Student: The target is a DUF2267 domain-containing protein from Halobacteria, possibly just one domain of it. Its sequence is: MTMLVDAVRRHAEYESDEEARDAVEAVLAALDRRIAKGEVQDLVEALPQKWEVPDREEVPEEATPLDQDEFVEYVAERAGVDRERAYDYVESVFGGMADVAPEEFDRAATQFSPDYERLLVDVDIEVSLE

The starting design is a 72-residue minibinder: PSIIEIALDVLQKFIDRFGRIGKRYGSERADRRYKYIERMRRIHKKRAEEGEDPEQIRNQLLEIIEWAEEQQ

The two are predicted to dock like this:
Amino acid sequence: MTMLVDAVRRHAEYESDEEARDAVEAVLAALDRRIAKGEVQDLVEALPQKWEVPDREEVPEEATPLDQDEFVEYVAERAGVDRERAYDYVESVFGGMADVAPEEFDRAATQFSPDYERLLVDVDIEVSLE
Amino acid sequence: PSIIEIALDVLQKFIDRFGRIGKRYGSERADRRYKYIERMRRIHKKRAEEGEDPEQIRNQLLEIIEWAEEQQ
């Protein structure tokens, strides 16, 4: 059984498990804004450990049709990182979720518009070592 | 054949086309498009087999087809 944080850390460099957990939480908050909340809940319930969507009450009930750039920017704002780091967070958290809960991630992925194509293909990219 | 089946067949044609371009010319863009469409086709085919909302599946597949047409 692979824990989500371990899977996330295979897809990007993280200084600690705590940073990786913060990334997961920021991406979950962004998902809660971008896709149907029932889909987010199904995804969270399929993860190998207990996760909760942070600050869910502050997120609008209806999904907001963020494009890829806006989604990444929302993660950047939630996590307090620049856009480039936020992209790494999204890519690695998506990759980790796809590793540990592939069916549920695939269902969530159907709700993104095709401009997310790069993020949805890049989930298989692991951290390169030289 | 159902509209969903037709849409899945259309996506397969895009997969084949972009796959050939990516292999023949080494195009990373064509390769990325083929992989994305292949993933989405697989996912929606499974959703349809499991009896999920056919109107939603159809609309999502048509959106991908429109996007794929724009990439040619």

Where on the target does it sit?

Tutor: All the structures and binding outcomes here are computed, not measured. The site runs from target E103 to D124, across helices and loops. It combines acidic residues, such as D106 and E117, with uncharged ones, such as A109, T110, P114 and V121. The binder meets it mainly with helix 2, supported by helix 3.

Student: Is R42P bad news for binding?

Tutor: Yes, it is predicted to be very bad news. Binder R42, in helix 2, forms a salt bridge with target D106, and the mutant has no reliable docked position. Proline removes the charge and lacks the backbone NH that a helix needs, so either loss could be responsible.

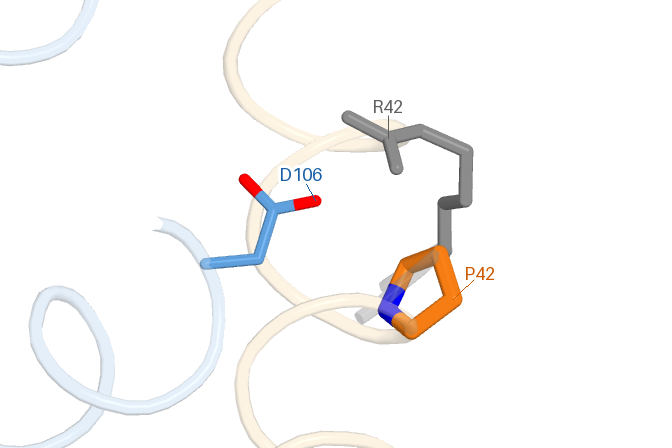
R42P near target D106, overlaid on the earlier design's pose, with the old side chain gray, the new one orange and target residues blue. Only one of the repeated predictions is pictured each time, with dashes for its possible hydrogen bonds; the text goes by what most predictions agree on, which may be fewer bonds.

Student: Is the H44L mutant a stronger binder?

Tutor: No, it is predicted to be weaker. Binder H44, also in helix 2, rests against target T110. With leucine, the binder's placement becomes uncertain. Threonine is partly polar, so it may suit histidine's flat, polar ring better than a branched hydrocarbon.

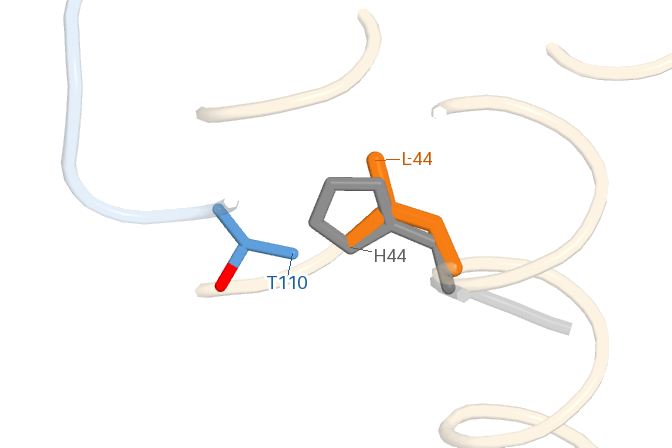
H44L beside target T110.

Student: Would swapping the baseline for Q60E improve our hit?

Tutor: No, it is a predicted setback. Binder Q60, in helix 3, hydrogen-bonds to the backbone of target T110, and the mutant cannot be placed with confidence. Glutamate has nearly the same shape but cannot normally donate a hydrogen bond, which may matter if the partner is a carbonyl oxygen.

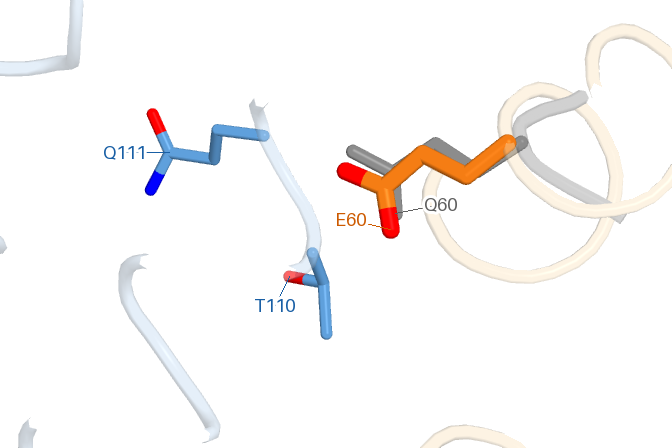
Q60E near target T110 and Q111.

Student: Is R33H likely to make the binder stickier?

Tutor: Yes, it is expected to be much stickier. Binder R33, in helix 2, has no consistent contact with the target. Histidine there hydrogen-bonds to target E117, with a backbone hydrogen bond as well. The compact ring probably presents a donor at a better distance than long, flexible arginine. This mutant becomes the baseline.

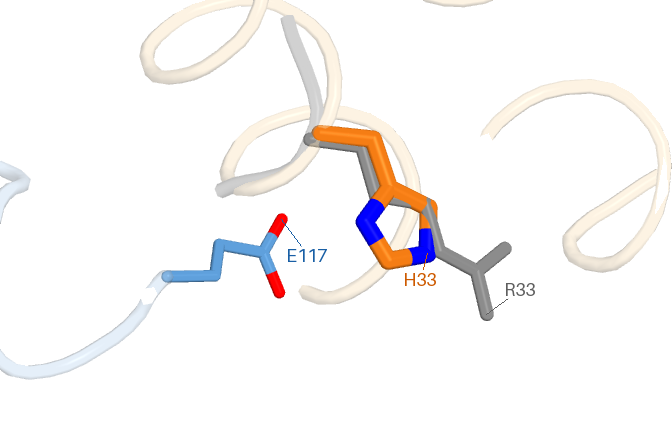
R33H beside target E117.

Student: What does H33Y together with I43K do to binding?

Tutor: It sharply weakens predicted binding, and no dependable complex emerges. Tyrosine replaces the histidine bonded to target E117. Lysine replaces binder I43, which lies against target D106 and T110 from helix 2. Tyrosine may be too long, or lysine may fill isoleucine's place poorly, but their effects cannot be separated.

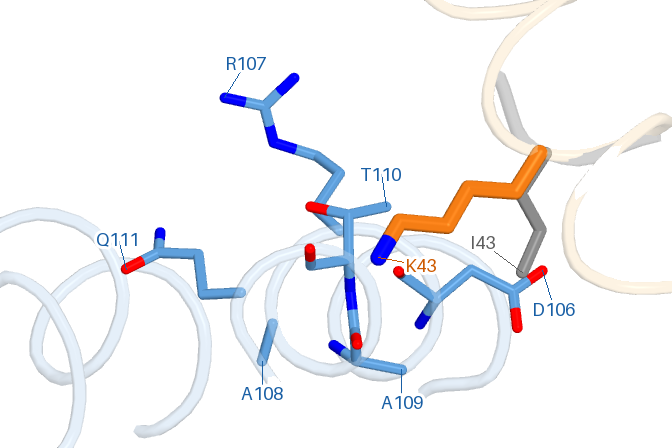
I43K overlaid on the earlier design's pose, near target D106, A109 and T110.

Student: Is R32H bad news for the binder?

Tutor: Yes, the prediction is unfavorable. Binder R32, in helix 2, touches target E117, R118 and V121 and forms a salt bridge with E117. Histidine keeps the R118 and V121 contacts and avoids placing a like charge near R118, but it loses E117. Binder H33 picks up some contact with E117, apparently too little to compensate.

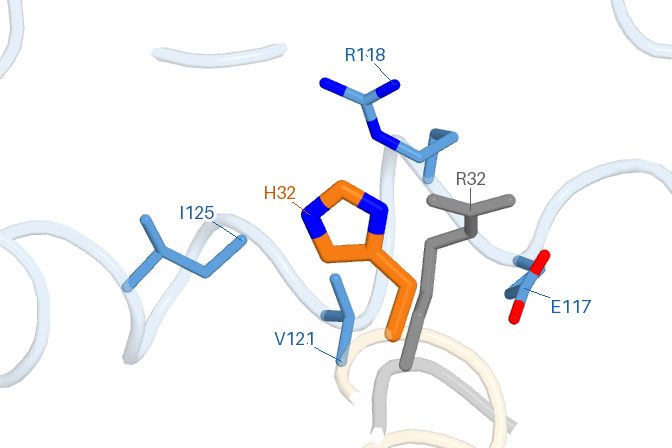
R32H among target E117, R118 and V121.

Student: Does the mutant with Y36L and R39N bind more strongly?

Tutor: No, it is predicted to be far weaker, with no clear binding mode. Both positions lie in helix 2. Binder Y36 lies against target P114 and E117, while binder R39 forms a salt bridge with target D106 and a hydrogen bond to the backbone of target L120. The smaller replacements may not reach those partners, though neither can be blamed individually.

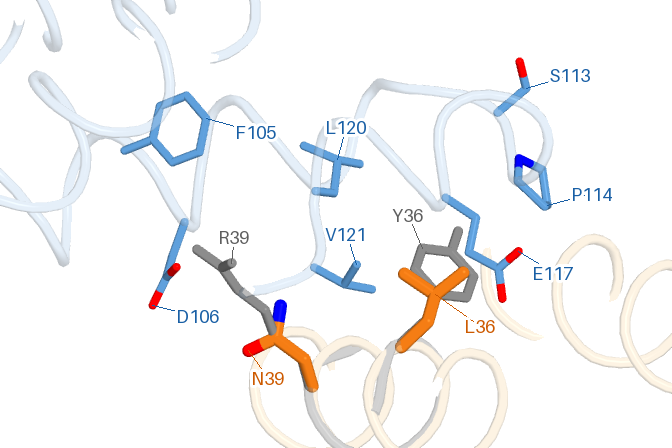
Y36L and R39N overlaid on the earlier design's pose, near target D106, P114, E117 and L120.

Student: Would R39Y be an improvement on the baseline?

Tutor: Yes, a large predicted improvement. Arginine's salt bridge and backbone hydrogen bond disappear, but tyrosine hydrogen-bonds to target D106 and nestles against D106, A109 and D124. A broad ring with a polar tip seems to suit this mixed surface better than a positive charge. R39Y joins R33H in the baseline.

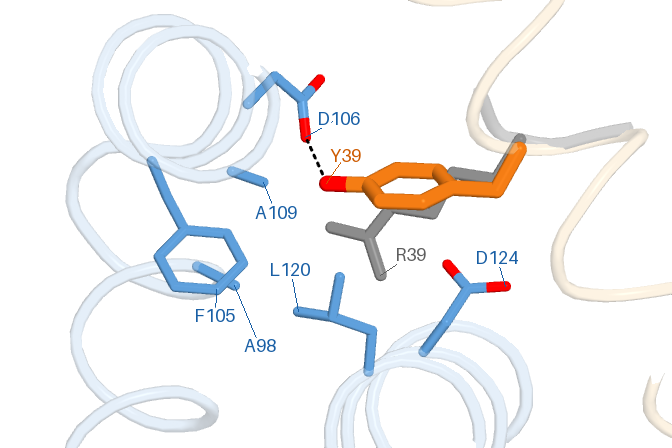
R39Y among target D106, A109, L120 and D124.

Student: Is Y36F likely to make it stickier?

Tutor: No, predicted binding is essentially unchanged. Phenylalanine keeps tyrosine's contacts with target P114 and E117 and adds L120. Elsewhere, binder I43 reaches target A109, and binder R32 moves away from target R118. In this baseline the ring seems to matter more than its hydroxyl. Y36 stays.

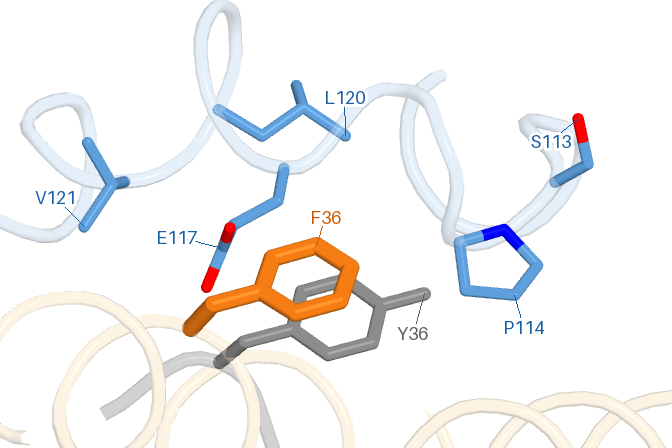
Y36F beside target P114, E117 and L120.

Student: What does I43V do to binding?

Tutor: Nothing notable; modelled binding holds steady. Valine touches target D106 and T110 just as isoleucine does. Both are nonpolar and branch close to the backbone, so isoleucine's extra carbon appears dispensable. The baseline keeps I43.

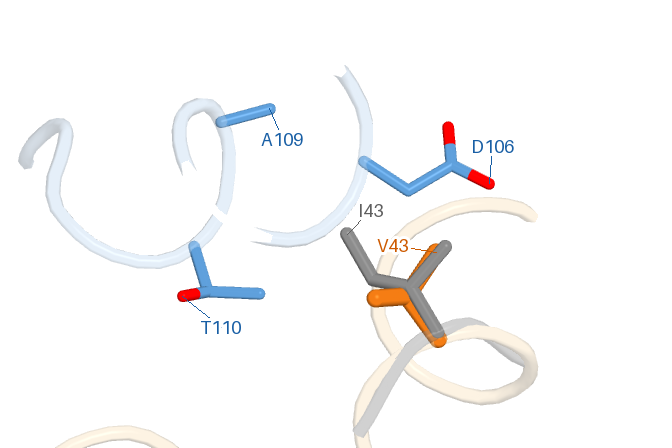
I43V beside target D106, A109 and T110.

Student: Would Y39F be bad news?

Tutor: Yes, predicted binding falls. Phenylalanine still touches target A109, but it loses the hydrogen bond to D106 and the close fit against D106 and D124. Only the hydroxyl has been removed, which suggests that it anchors the ring among these acidic residues. The same substitution costs little at binder position 36, so a hydroxyl's value depends on its neighbors.

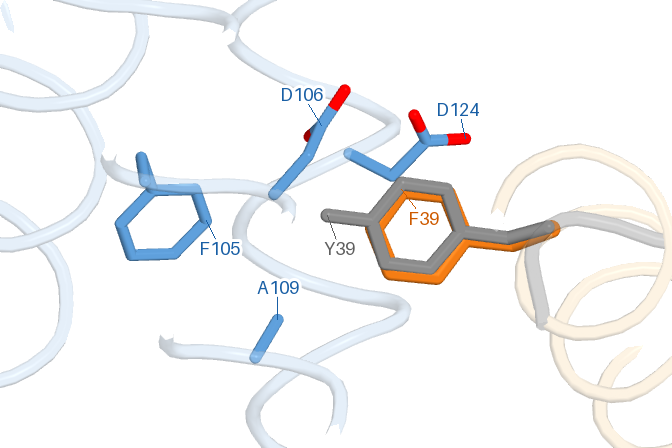
Y39F near target D106, A109 and D124.

Student: Is the mutant with E38S and M40L a stronger binder?

Tutor: Yes, it is predicted to be stronger, and both substitutions enter the baseline. Neither new helix 2 residue makes steady contact with the target. Nor does the old E38, and M40 only grazes target A109.

The differences appear elsewhere. Binder K35 gains a salt bridge with target D122, and binder Y36 gains a hydrogen bond to the backbone of target P114 and a contact with target Y116. Binder R32 loses its hold on target E117, along with its unfavorable closeness to target R118. The helix may settle differently, or shedding a negative charge may help near an acidic site. Neither substitution can take the credit alone.

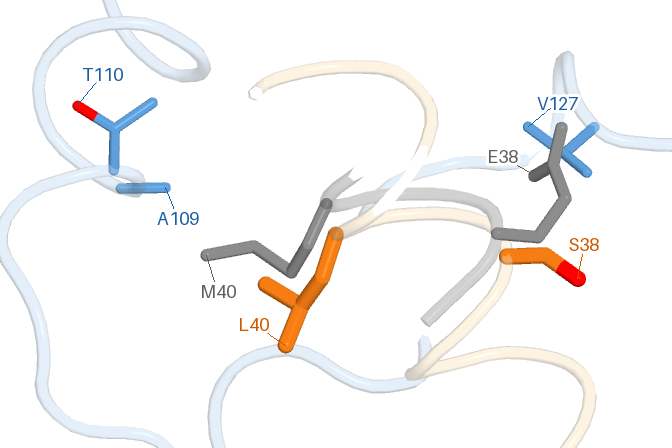
E38S and M40L, with target A109, T110 and V127.

Student: Would H44L improve our hit on this baseline?

Tutor: No, it is again a predicted setback. This time leucine touches target T110, as histidine does. However, the binder's K35 and Y36 lose their newly gained contacts, while its R32 returns to target E117 and R118. Position 44 may influence how the whole helix sits, although the local contact does not explain why.

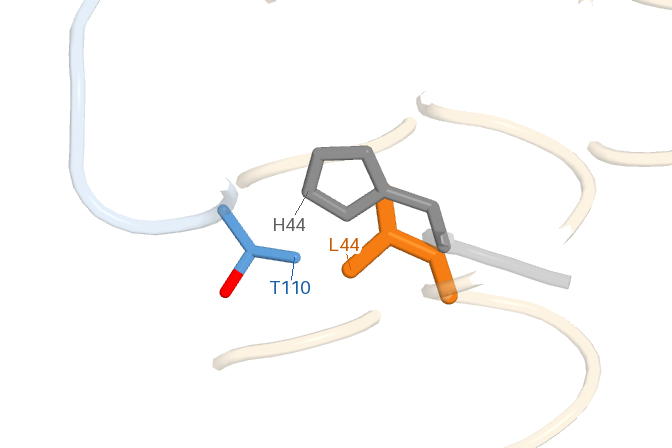
H44L against target T110.

Student: Is H44P likely to make the binder stickier?

Tutor: No, it is expected to be far less sticky. In place of histidine's contact with target T110, there is no trustworthy docking at all. As at binder position 42, proline probably disturbs the helix that carries most of the interface.

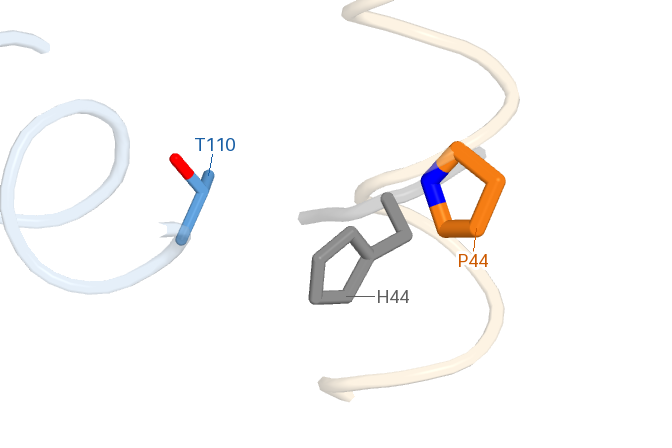
H44P near target T110.

Student: What does R47Y do to binding?

Tutor: It greatly weakens predicted binding. Binder R47, in helix 2, leans on target T110, and the tyrosine mutant finds no convincing position. A rigid ring may fit poorly where arginine can bend, or the positive charge may help near this acidic site. No salt bridge is lost, so the contacts leave the cause open.

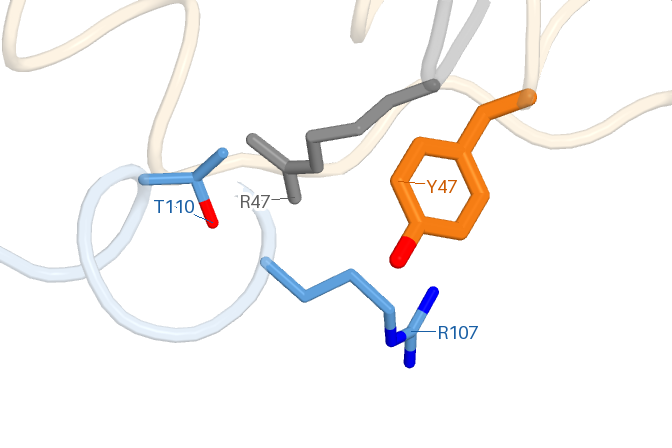
R47Y overlaid on the earlier design's pose, near target R107 and T110.

Student: Is I43F combined with E52R bad news?

Tutor: Yes, the prediction is much worse, and the binder's placement is unresolved. Binder I43 fits against target D106, A109 and T110, where phenylalanine could be too bulky. Binder E52, in a loop, only brushes target R107, but arginine there could bring like charges together. Either or both may be responsible.

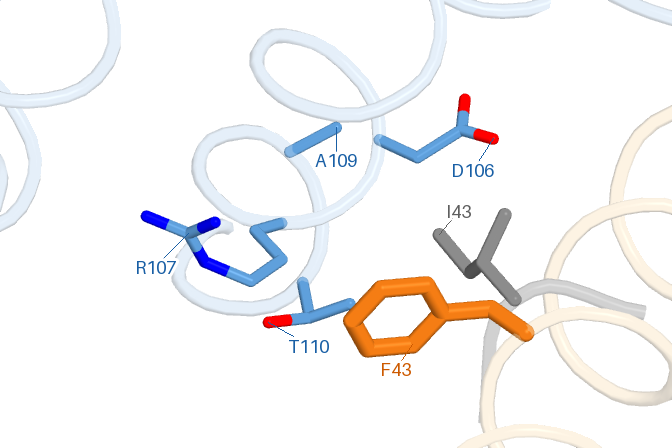
I43F near target D106, R107, A109 and T110.

Student: Which design comes out best overall?

Tutor: The one carrying R33H, E38S, R39Y and M40L. Its predicted binding is far better than the starting design's, and its interface is modelled with confidence. Its sequence is: PSIIEIALDVLQKFIDRFGRIGKRYGSERADRHYKYISYLRRIHKKRAEEGEDPEQIRNQLLEIIEWAEEQQ

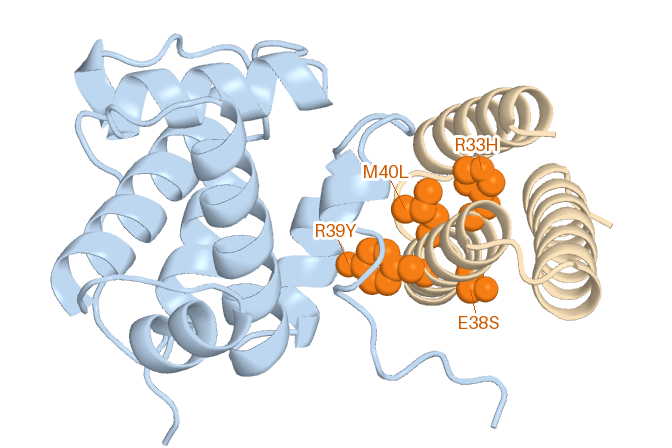
The final complex, with the target pale blue, the binder pale orange and side chains that differ from the start as orange spheres.

Student: So what does this target want from a binder?

Tutor: The predictions favor an intact helix that combines close-fitting rings with well-placed hydrogen bonds. The clearest preferences are histidine at binder position 33, for target E117, and tyrosine at 39, with its hydroxyl on target D106. Position 36 suits an aromatic ring against target P114, and 43 suits isoleucine or valine.

Around target T110, they favor keeping the binder's H44, R47 and Q60. Binder K35, R42 and K46 supply salt bridges to target D122, D106 and E103, respectively, and binder W67 covers target P114 and E117, though K35, K46 and W67 go untested. Arginine does better than histidine at binder position 32, and S38 with L40 helps as a pair.

The things to avoid are proline in helix 2, glutamate at 60, leucine at 44, tyrosine at 47 and loss of the hydroxyl at 39. Lysine and phenylalanine at 43 are also suspect, although each appears only alongside another substitution.